Nanobody design against L-fuculose-phosphate aldolase

The target is a bacterial L-fuculose-phosphate aldolase, and the binder is a 113-residue nanobody.

Target sequence: MDILKQNIIAAKDDLILAARRAVSSGLQTGTGGNISVRVPGSGLMVVKASGVAFDECVHDNIVVTDFQGNVQEGNLKPTQEFVLHASLYEKYGNIGAIVHTHSPYSIAWTYTKKDLPLITQHAMLKLKHSIPNLSYDTPTIPKEGMLEIYKNMDEKSGLQAFLLEGHGIVAIGKSAVKACQTAELIEETAKIVYLDAVLKSTLKEL

Starting nanobody: DVQLQASGGGSVQAGGSLRLSCVASQNITDFYLMGWYRQVPGSQRERVALISDDDTLYAGSVEGRFTISRDNAKNSIYLQMNNLKPEDSAVYYCRANRGGSYWGQGTQVTVSS

The predicted pose of the binder on its target:
Amino acid sequence: MDILKQNIIAAKDDLILAARRAVSSGLQTGTGGNISVRVPGSGLMVVKASGVAFDECVHDNIVVTDFQGNVQEGNLKPTQEFVLHASLYEKYGNIGAIVHTHSPYSIAWTYTKKDLPLITQHAMLKLKHSIPNLSYDTPTIPKEGMLEIYKNMDEKSGLQAFLLEGHGIVAIGKSAVKACQTAELIEETAKIVYLDAVLKSTLKEL
Amino acid sequence: DVQLQASGGGSVQAGGSLRLSCVASQNITDFYLMGWYRQVPGSQRERVALISDDDTLYAGSVEGRFTISRDNAKNSIYLQMNNLKPEDSAVYYCRANRGGSYWGQGTQVTVSS
């Protein structure tokens, strides 16, 4: 048995399960967003191909690549956010998966220019830190843009996610399902923050 | 360090049923997911079923016939295999994920026509 091939197969399956969960949870529609899973001990990741919807991921359309963009398997292009995924895996050995979704309540919150507050007891327990809201001048994060992400992750022990202004959620985890669950909690939190603000405004007028 | 013990394989005629069991050496709530894979000689292992909390993922060829389940108290997962076909003949492997994959030794399933 080729252990590397076995681990690649398993990582692809984990990606497929988490990607379907993200669609079912309403985190991502269409062909936007991206998701990757580290292949342990190999210097490789499996990643959703550009132009493939989360719920369309299958073994044959998932890209296997190293962190320098050398594709090992697949004929499709990796995610446009390749630098984000690869840089995080190179910097932090404990990251097993990364989920980036274009989630509407989270995107809406980014336009306030503020970090996302954790206003529920569940979010406070699970997330520990207000979610950083980061802004970049380009549609994809350049390598030098990763320095601000590193600063937040290094200063905030246990930080599991951040927001990209006008773009969405980036969640990390030790597994793909865990990263997806973090993204779900962030989108839920953003929705509750919005509803709280609306309800408070409505009551104030009564 | 994680040990997975698979059992319940055997020979059955087409249309029959089998139930596979996989017992873990540690509390299975520590795993991010578990599942069953199968392999025929000369082929790569293929996913049969995965389970993570309440989420499941089945191979299309077994959906509606196979059911994966967890029993946290017994540190076990199961695969109920109904309406078995000769194409289901394979060695079945249990898998757990906790920052990497852990694999059990296989259990042989043989379905005769």
């Amino acid at each position: 048995m080729d252990i590397l091939k076995q681990n690649i197969i398993a990582a692809k399956d984990d990606l497929i399960l988490a990607a379907r969960r993200a669609v079912s949870s309403g985190l991502q529609t269409g062909t936007g967003g991206n998701i990757s899973v580290r292949v342990p001990g190999s210097g490789l990741m499996v990643v959703k191909a550009s132009g493939v919807a989360f719920d369309e991921c299958v073994h044959d359309n998932i890209v296997v690549t190293d962190f320098q963009g050398n594709v090992q398997e697949g004929n499709l292009k990796p995610t446009q956010e390749f630098v984000l995924h690869a840089s995080l895996y190179e910097k932090y050995g404990n990251i097993g998966a990364i989920v980036h979704t274009h989630s509407p309540y989270s995107i809406a919150w980014t336009y306030t220019k503020k970090d996302l507050p954790l206003i529920t007891q569940h979010a406070m327990l699970k997330l520990k830190h207000s979610i950083p809201n980061l802004s970049y001048d380009t549609p994809t994060i350049p390598k030098e843009g990763m320095l601000e992400i590193y600063k937040n992750m290094d200063e905030k022990s246990g930080l599991q996610a951040f927001l990209l202004e006008g773009h969405g959620i980036v969640a990390i985890g030790k597994s793909a399902v865990k990263a997806c669950q973090t993204a779900e909690l962030i989108e839920e939190t953003a929705k509750i923050v919005y509803l709280d603000a609306v309800l408070k405004s409505t009551l104030k007028e009564l | 360090d994680v040990q997975l013990q698979a059992s319940g394989g055997g020979s059955v005629q087409a249309g029959g049923s089998l139930r596979l069991s996989c017992v873990a050496s540690q509390n299975i709530t520590d795993f991010y997911l578990m599942g069953w894979y199968r392999q025929v000689p000369g082929s790569q292992r293929e996913r049969v079923a995965l389970i993570s909390d309440d989420d499941t993922l089945y191979a299309g060829s077994v959906e509606g016939r196979f059911t994966i389940s967890r029993d946290n108290a017994k540190n076990s997962i199961y695969l109920q295999m109904n309406n078995l076909k000769p194409e289901d003949s394979a060695v079945y492997y249990c898998r757990a994920n906790r920052g990497g994959s852990y694999w059990g030794q296989g259990t042989q399933v043989t379905v005769s026509s």

The site spans the target's N-terminal helical stretch, up to Arg21, and a neighbouring patch from Lys174 to Gln181. Numbering is sequential along each chain and follows no antibody scheme. All structures and binding effects described here are computed, and none has been measured. Each round mutates the parent sequence, meaning the best design so far, and is compared with it.

Round 1. Judged against the parent sequence, N97T is predicted to confer much diminished binding. Asn97, in the binder's CDR3, hydrogen-bonds to target Asp14. With threonine, the nanobody has no reliably modelled position on the target. Threonine branches close to the backbone and may fit this spot poorly.

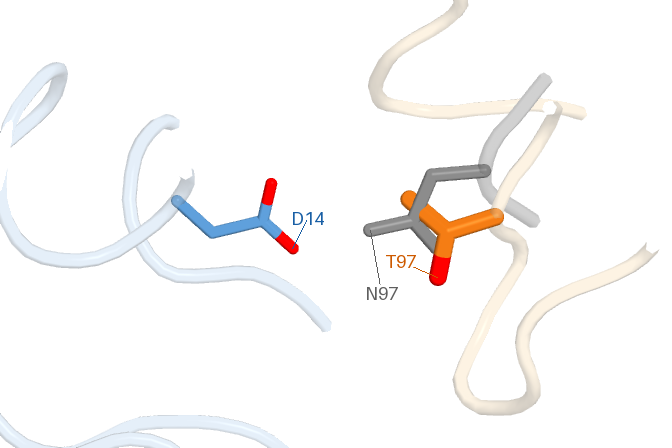
N97T beside target Asp14, with the old side chain in gray, the new one in orange and target residues in blue. Dashes in these pictures mark polar contacts in a single prediction; the discussion ignores those that don't recur across predictions.

Round 2. The predicted effect of D55Y on affinity is strongly detrimental. The binder's CDR2 residue Asp55 forms a salt bridge with target Arg21. Tyrosine removes the charge and adds a ring, which probably explains why no dependable complex emerges.

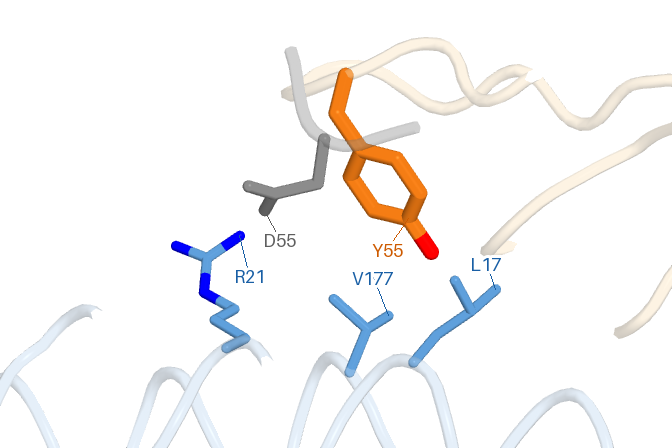
D55Y with target Leu17, Arg21 and Val177.

Round 3. The computed outcome of S52V + D55E + L57I for target engagement is a large loss. In the parent's CDR2, Ser52 rests against target Val177, Asp55 pairs with Arg21, and Leu57 lies across Ile16, Leu17 and Arg20. The mutations preserve charge but alter length or branching, and the binding mode becomes uncertain. Shape may matter here, though no single mutation can be blamed.

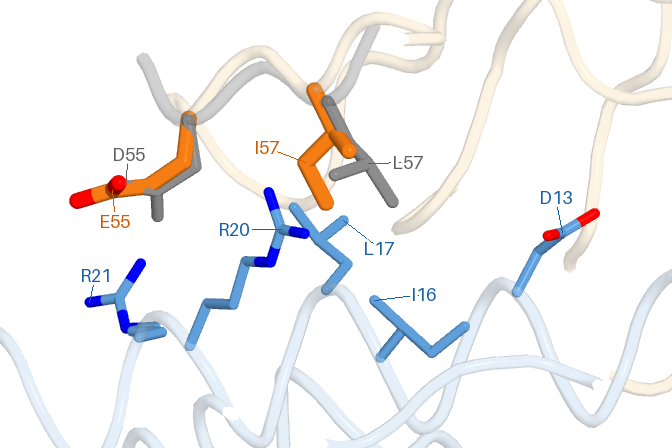
L57I and D55E overlaid on the parent's pose, with target Asp13, Ile16, Leu17, Arg20 and Arg21.

Round 4. The S101T variant is expected to be far less able to bind the target. Ser101 in CDR3 only grazes target Asn7 and Ala10, yet adding a methyl group leaves the nanobody without a convincing placement. Such light contacts do not explain the size of the loss.

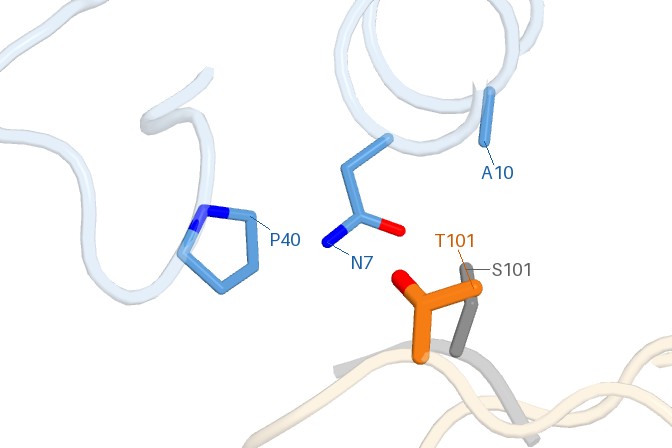
S101T with target Asn7, Ala10 and Pro40.

Round 5. Relative to the parent sequence, D55W confers sharply diminished binding in the model. As with tyrosine, a neutral aromatic replaces the carboxylate that pairs with target Arg21, and no reliable complex results. Ring surface appears to be a poor exchange for this salt bridge.

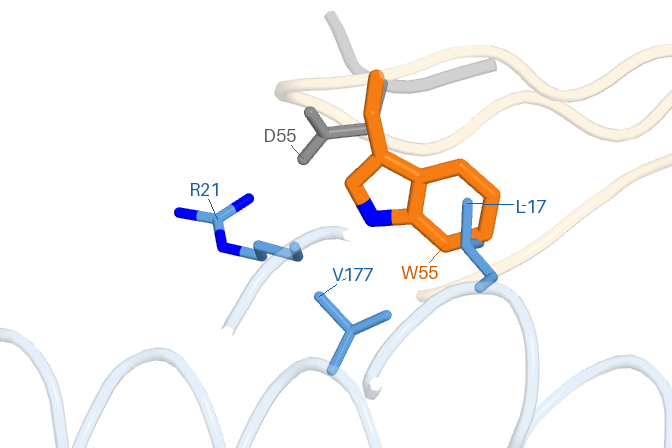
D55W overlaid on the parent's pose, with target Leu17, Arg21 and Val177.

Round 6. For affinity, N97H is computed to be very detrimental. Histidine could in principle replace the hydrogen bond from Asn97 to target Asp14, but the variant finds no well-defined position. Together with threonine, this suggests little room for a ring or an early branch.

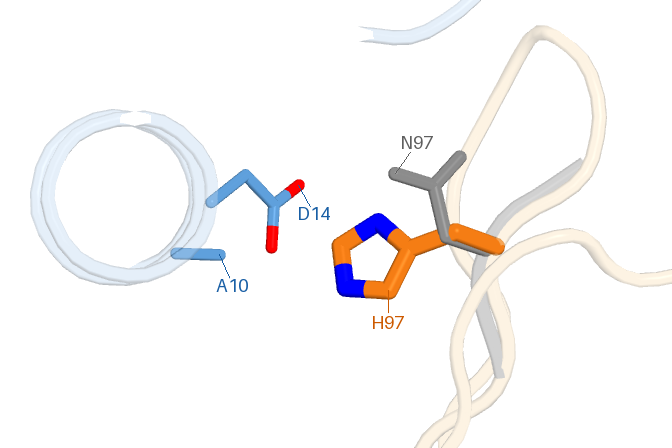
N97H overlaid on the parent's pose, with target Ala10 and Asp14.

Round 7. S52T + D53E + L57S brings a large predicted loss in target engagement. It adds a branch beside target Val177, lengthens the acid that hydrogen-bonds to Gln181, and removes the leucine covering Ile16, Leu17 and Arg20. The variant cannot be placed with confidence. Losing hydrophobic cover is a plausible cause, but the mutations are not separated.

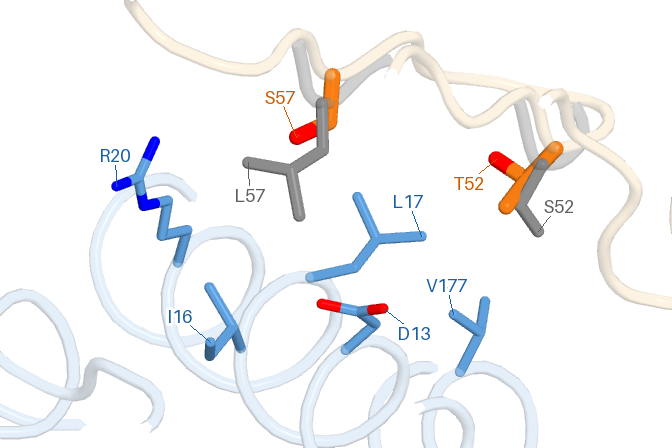
L57S and S52T overlaid on the parent's pose, with target Asp13, Ile16, Leu17, Arg20 and Val177.

Round 8. R95K is expected to leave the nanobody much less able to bind. Arg95 in CDR3 forms a salt bridge with target Asp14 and sits against Ala10. Lysine keeps the charge but yields no trustworthy complex, so the reach and flat, multi-donor tip of arginine probably matter.

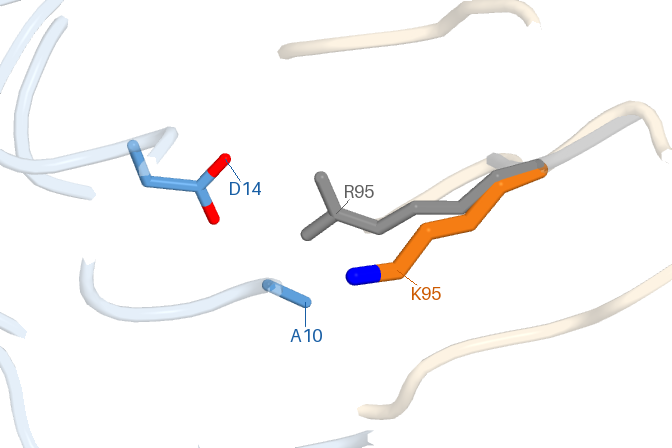
R95K overlaid on the parent's pose, with target Ala10 and Asp14.

Round 9. Compared with the parent sequence, D53G is predicted to confer greatly improved binding. Asp53 in CDR2 hydrogen-bonds to target Gln181, whereas glycine makes no lasting contact, so the contacts do not account for the gain. Glycine may relax the loop or spare it the cost of partly burying a charge. D53G is carried forward.

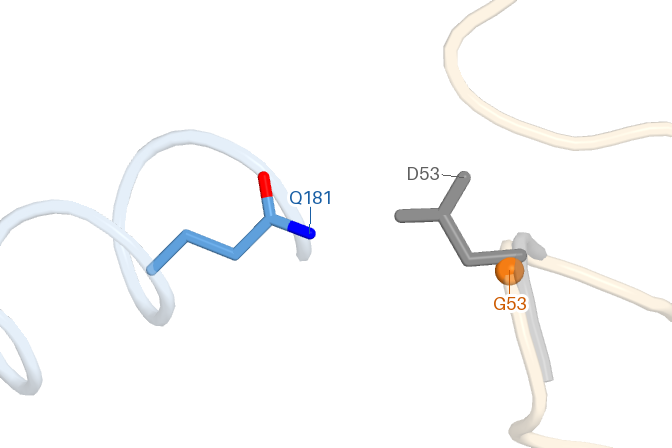
D53G with target Gln181.

Round 10. The modelled effect of L57F on affinity is severely detrimental. Binder Leu57 fits against target Ile16, Leu17 and Arg20, while the phenylalanine variant has no settled binding mode. Both side chains are hydrophobic, so the patch seems to select for leucine's size and shape.

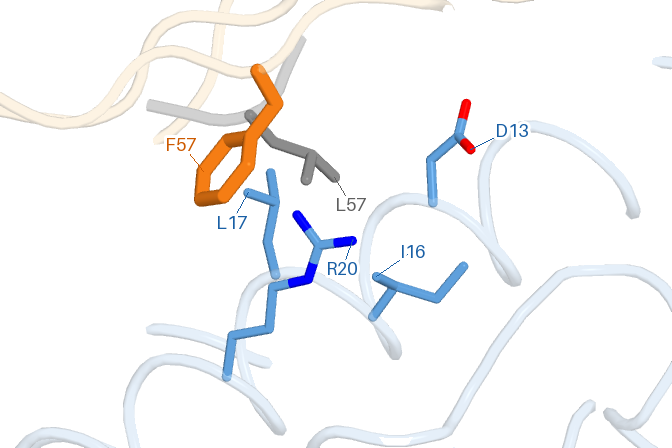
L57F with target Asp13, Ile16, Leu17 and Arg20.

Round 11. For target engagement, the predicted outcome of Y32H is an improvement. Tyr32 in CDR1 leans on target Lys174, Ser175 and Lys178. Histidine gives up the Lys174 contact, keeps the others and adds a hydrogen bond to Ser175. The smaller ring probably places a polar atom where the serine can use it. Y32H joins the parent sequence.

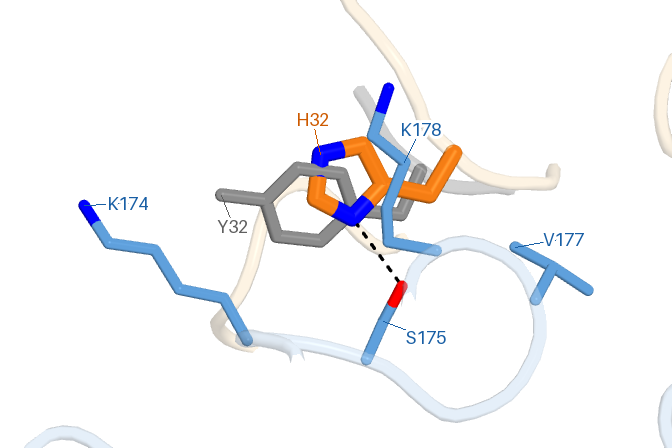
Y32H with target Lys174, Ser175, Val177 and Lys178.

Round 12. The T29D + N97S + R98D variant is expected to be better able to bind the target. Position 29 in CDR1 has no persistent contact before or after. Ser97 only brushes target Asp14, so the asparagine's hydrogen bond is dispensable in this setting. Arg98 in CDR3 has no stable partner, but Asp98 forms a salt bridge with target Lys174. Elsewhere, binder Leu33 loosens from Asp14, Arg95 leaves Ala10, and Arg45 loses a hydrogen bond to Gln6. The charge reversal beside a lysine is the likeliest source of the gain, although it is not tested alone. All three mutations are retained.

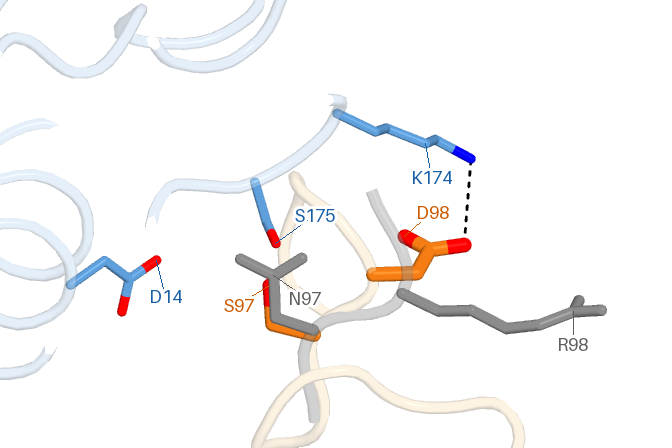
N97S and R98D with target Asp14, Lys174 and Ser175.

Round 13. Set against the parent sequence, S52D is computed to confer far weaker binding. Binder Ser52 now lies in light contact with target Leu17 and Val177, and the aspartate variant cannot be positioned reliably. A larger, charged group is probably unwelcome between these nonpolar side chains.

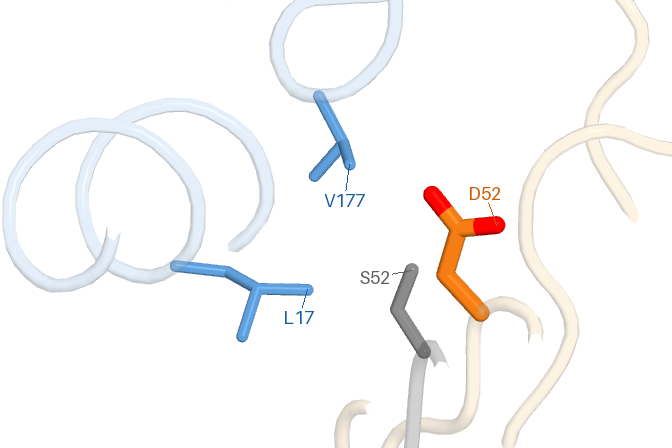
S52D with target Leu17 and Val177.

Round 14. The expected effect of L33F + S52G + L57F on affinity is highly detrimental. In the parent, Leu33 in CDR1 skims target Asp14 and Leu17, Ser52 skims Leu17 and Val177, and Leu57 covers Ile16, Leu17 and Arg20. The variant adds rings around Leu17 and gives no credible complex. L57F is already harmful alone, so little can be concluded about the other mutations.

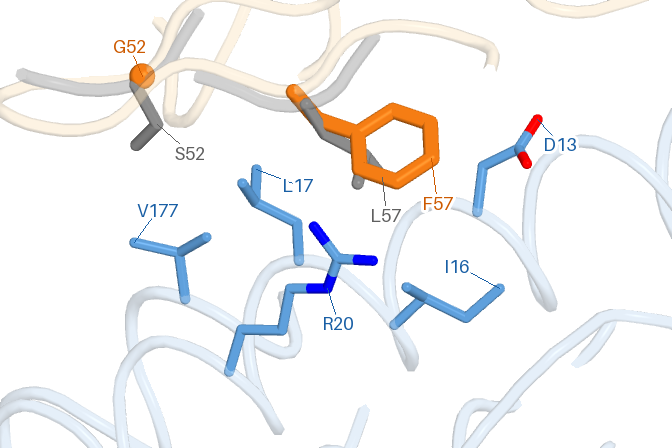
L57F and S52G overlaid on the parent's pose, with target Asp13, Ile16, Leu17, Arg20 and Val177.

Round 15. The modelled outcome of H32Y + D98L + G99R is a large loss of engagement. Tyr32 regains contact with target Lys174 but lacks the hydrogen bond to Ser175, and Leu98 abandons the Lys174 salt bridge. Gly99 in CDR3, which lightly touches target Pro40, Lys174 and Ser175, becomes an arginine close to the like charge of Lys174. Binder Arg95 recovers Ala10, but Gln44, Arg45 and Leu50 slip off Lys5, Met1 and Leu17, respectively. All three mutations plausibly contribute, and only position 32 has separate evidence.

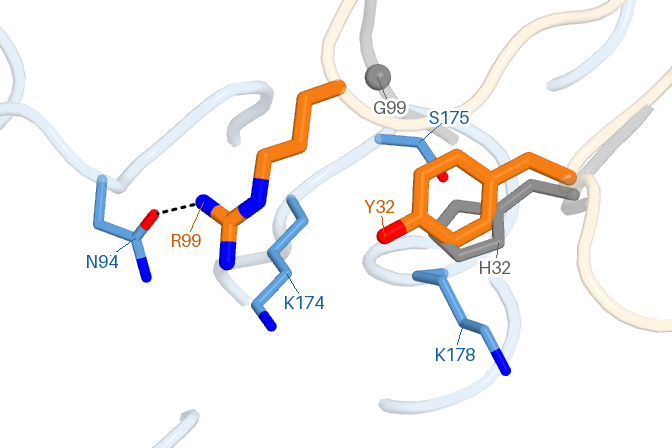
H32Y and G99R with target Asn94, Lys174, Ser175 and Lys178.

Round 16. R95Y is predicted to leave the nanobody far less able to bind. Tyrosine rests on target Ala10 but gives up the salt bridge to Asp14. Binder Leu33 and Tyr37 gain packing on Asp14 and Ala10, and Arg45 gains a hydrogen bond to Gln6 while leaving Met1. The His32 bond to Ser175 and the Asp98 bridge to Lys174 both disappear. Arg95 therefore seems to help set the alignment of the whole interface.

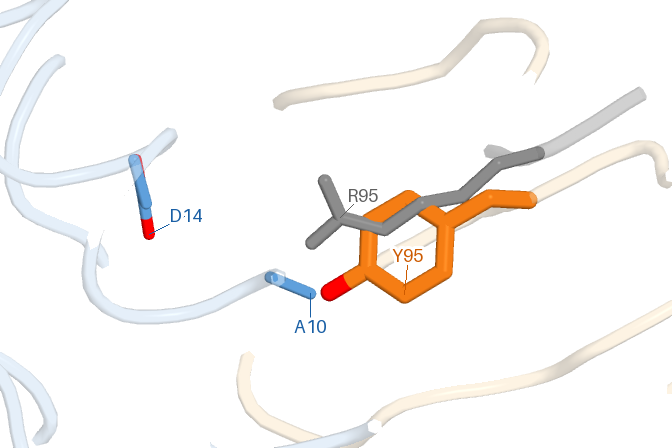
R95Y with target Ala10 and Asp14.

The best design is the round 12 variant, carrying T29D + Y32H + D53G + N97S + R98D. It is predicted to bind far better than the starting nanobody, with a confidently modelled interface.

Final nanobody: DVQLQASGGGSVQAGGSLRLSCVASQNIDDFHLMGWYRQVPGSQRERVALISGDDTLYAGSVEGRFTISRDNAKNSIYLQMNNLKPEDSAVYYCRASDGGSYWGQGTQVTVSS

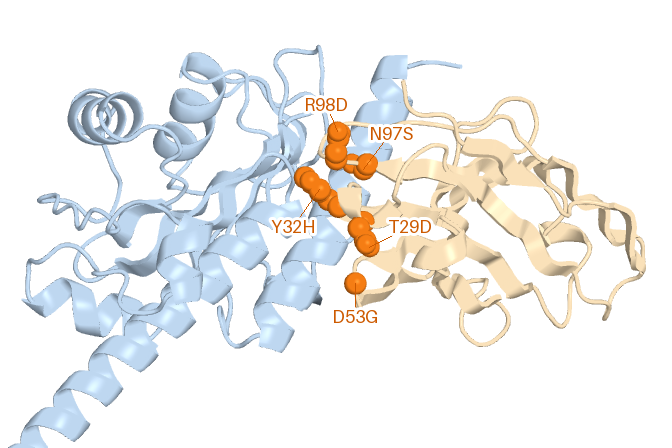
The whole final complex, with the target in pale blue, the binder in pale orange and side chains that differ from the start as orange spheres.

The predictions favor a binder that matches the charges along this site and fits its hydrophobic patch closely. They favor Arg95 against target Asp14, Asp55 against Arg21, and Leu57 over Ile16, Leu17 and Arg20. At the lysine-rich patch, they favor His32 for its hydrogen bond to target Ser175 and, with less direct evidence, Asp98 opposite Lys174. Small side chains suit the surroundings: glycine at binder position 53, serine at 52 and 101, and serine or asparagine at 97.

The remaining contacts come from residues never mutated here. Binder Tyr37 and Arg47 hold target Asp13 through a hydrogen bond and a salt bridge, Leu50 touches Asp13 and Leu17, and Gln44, Arg45 and Trp103 cover the stretch from Met1 to Ile9.

The predictions argue against aromatic rings at binder positions 55, 57, 95 and 97, an acid at 52, and probably added positive charge near target Lys174. Even conservative mutations such as R95K and S101T are expected to be costly.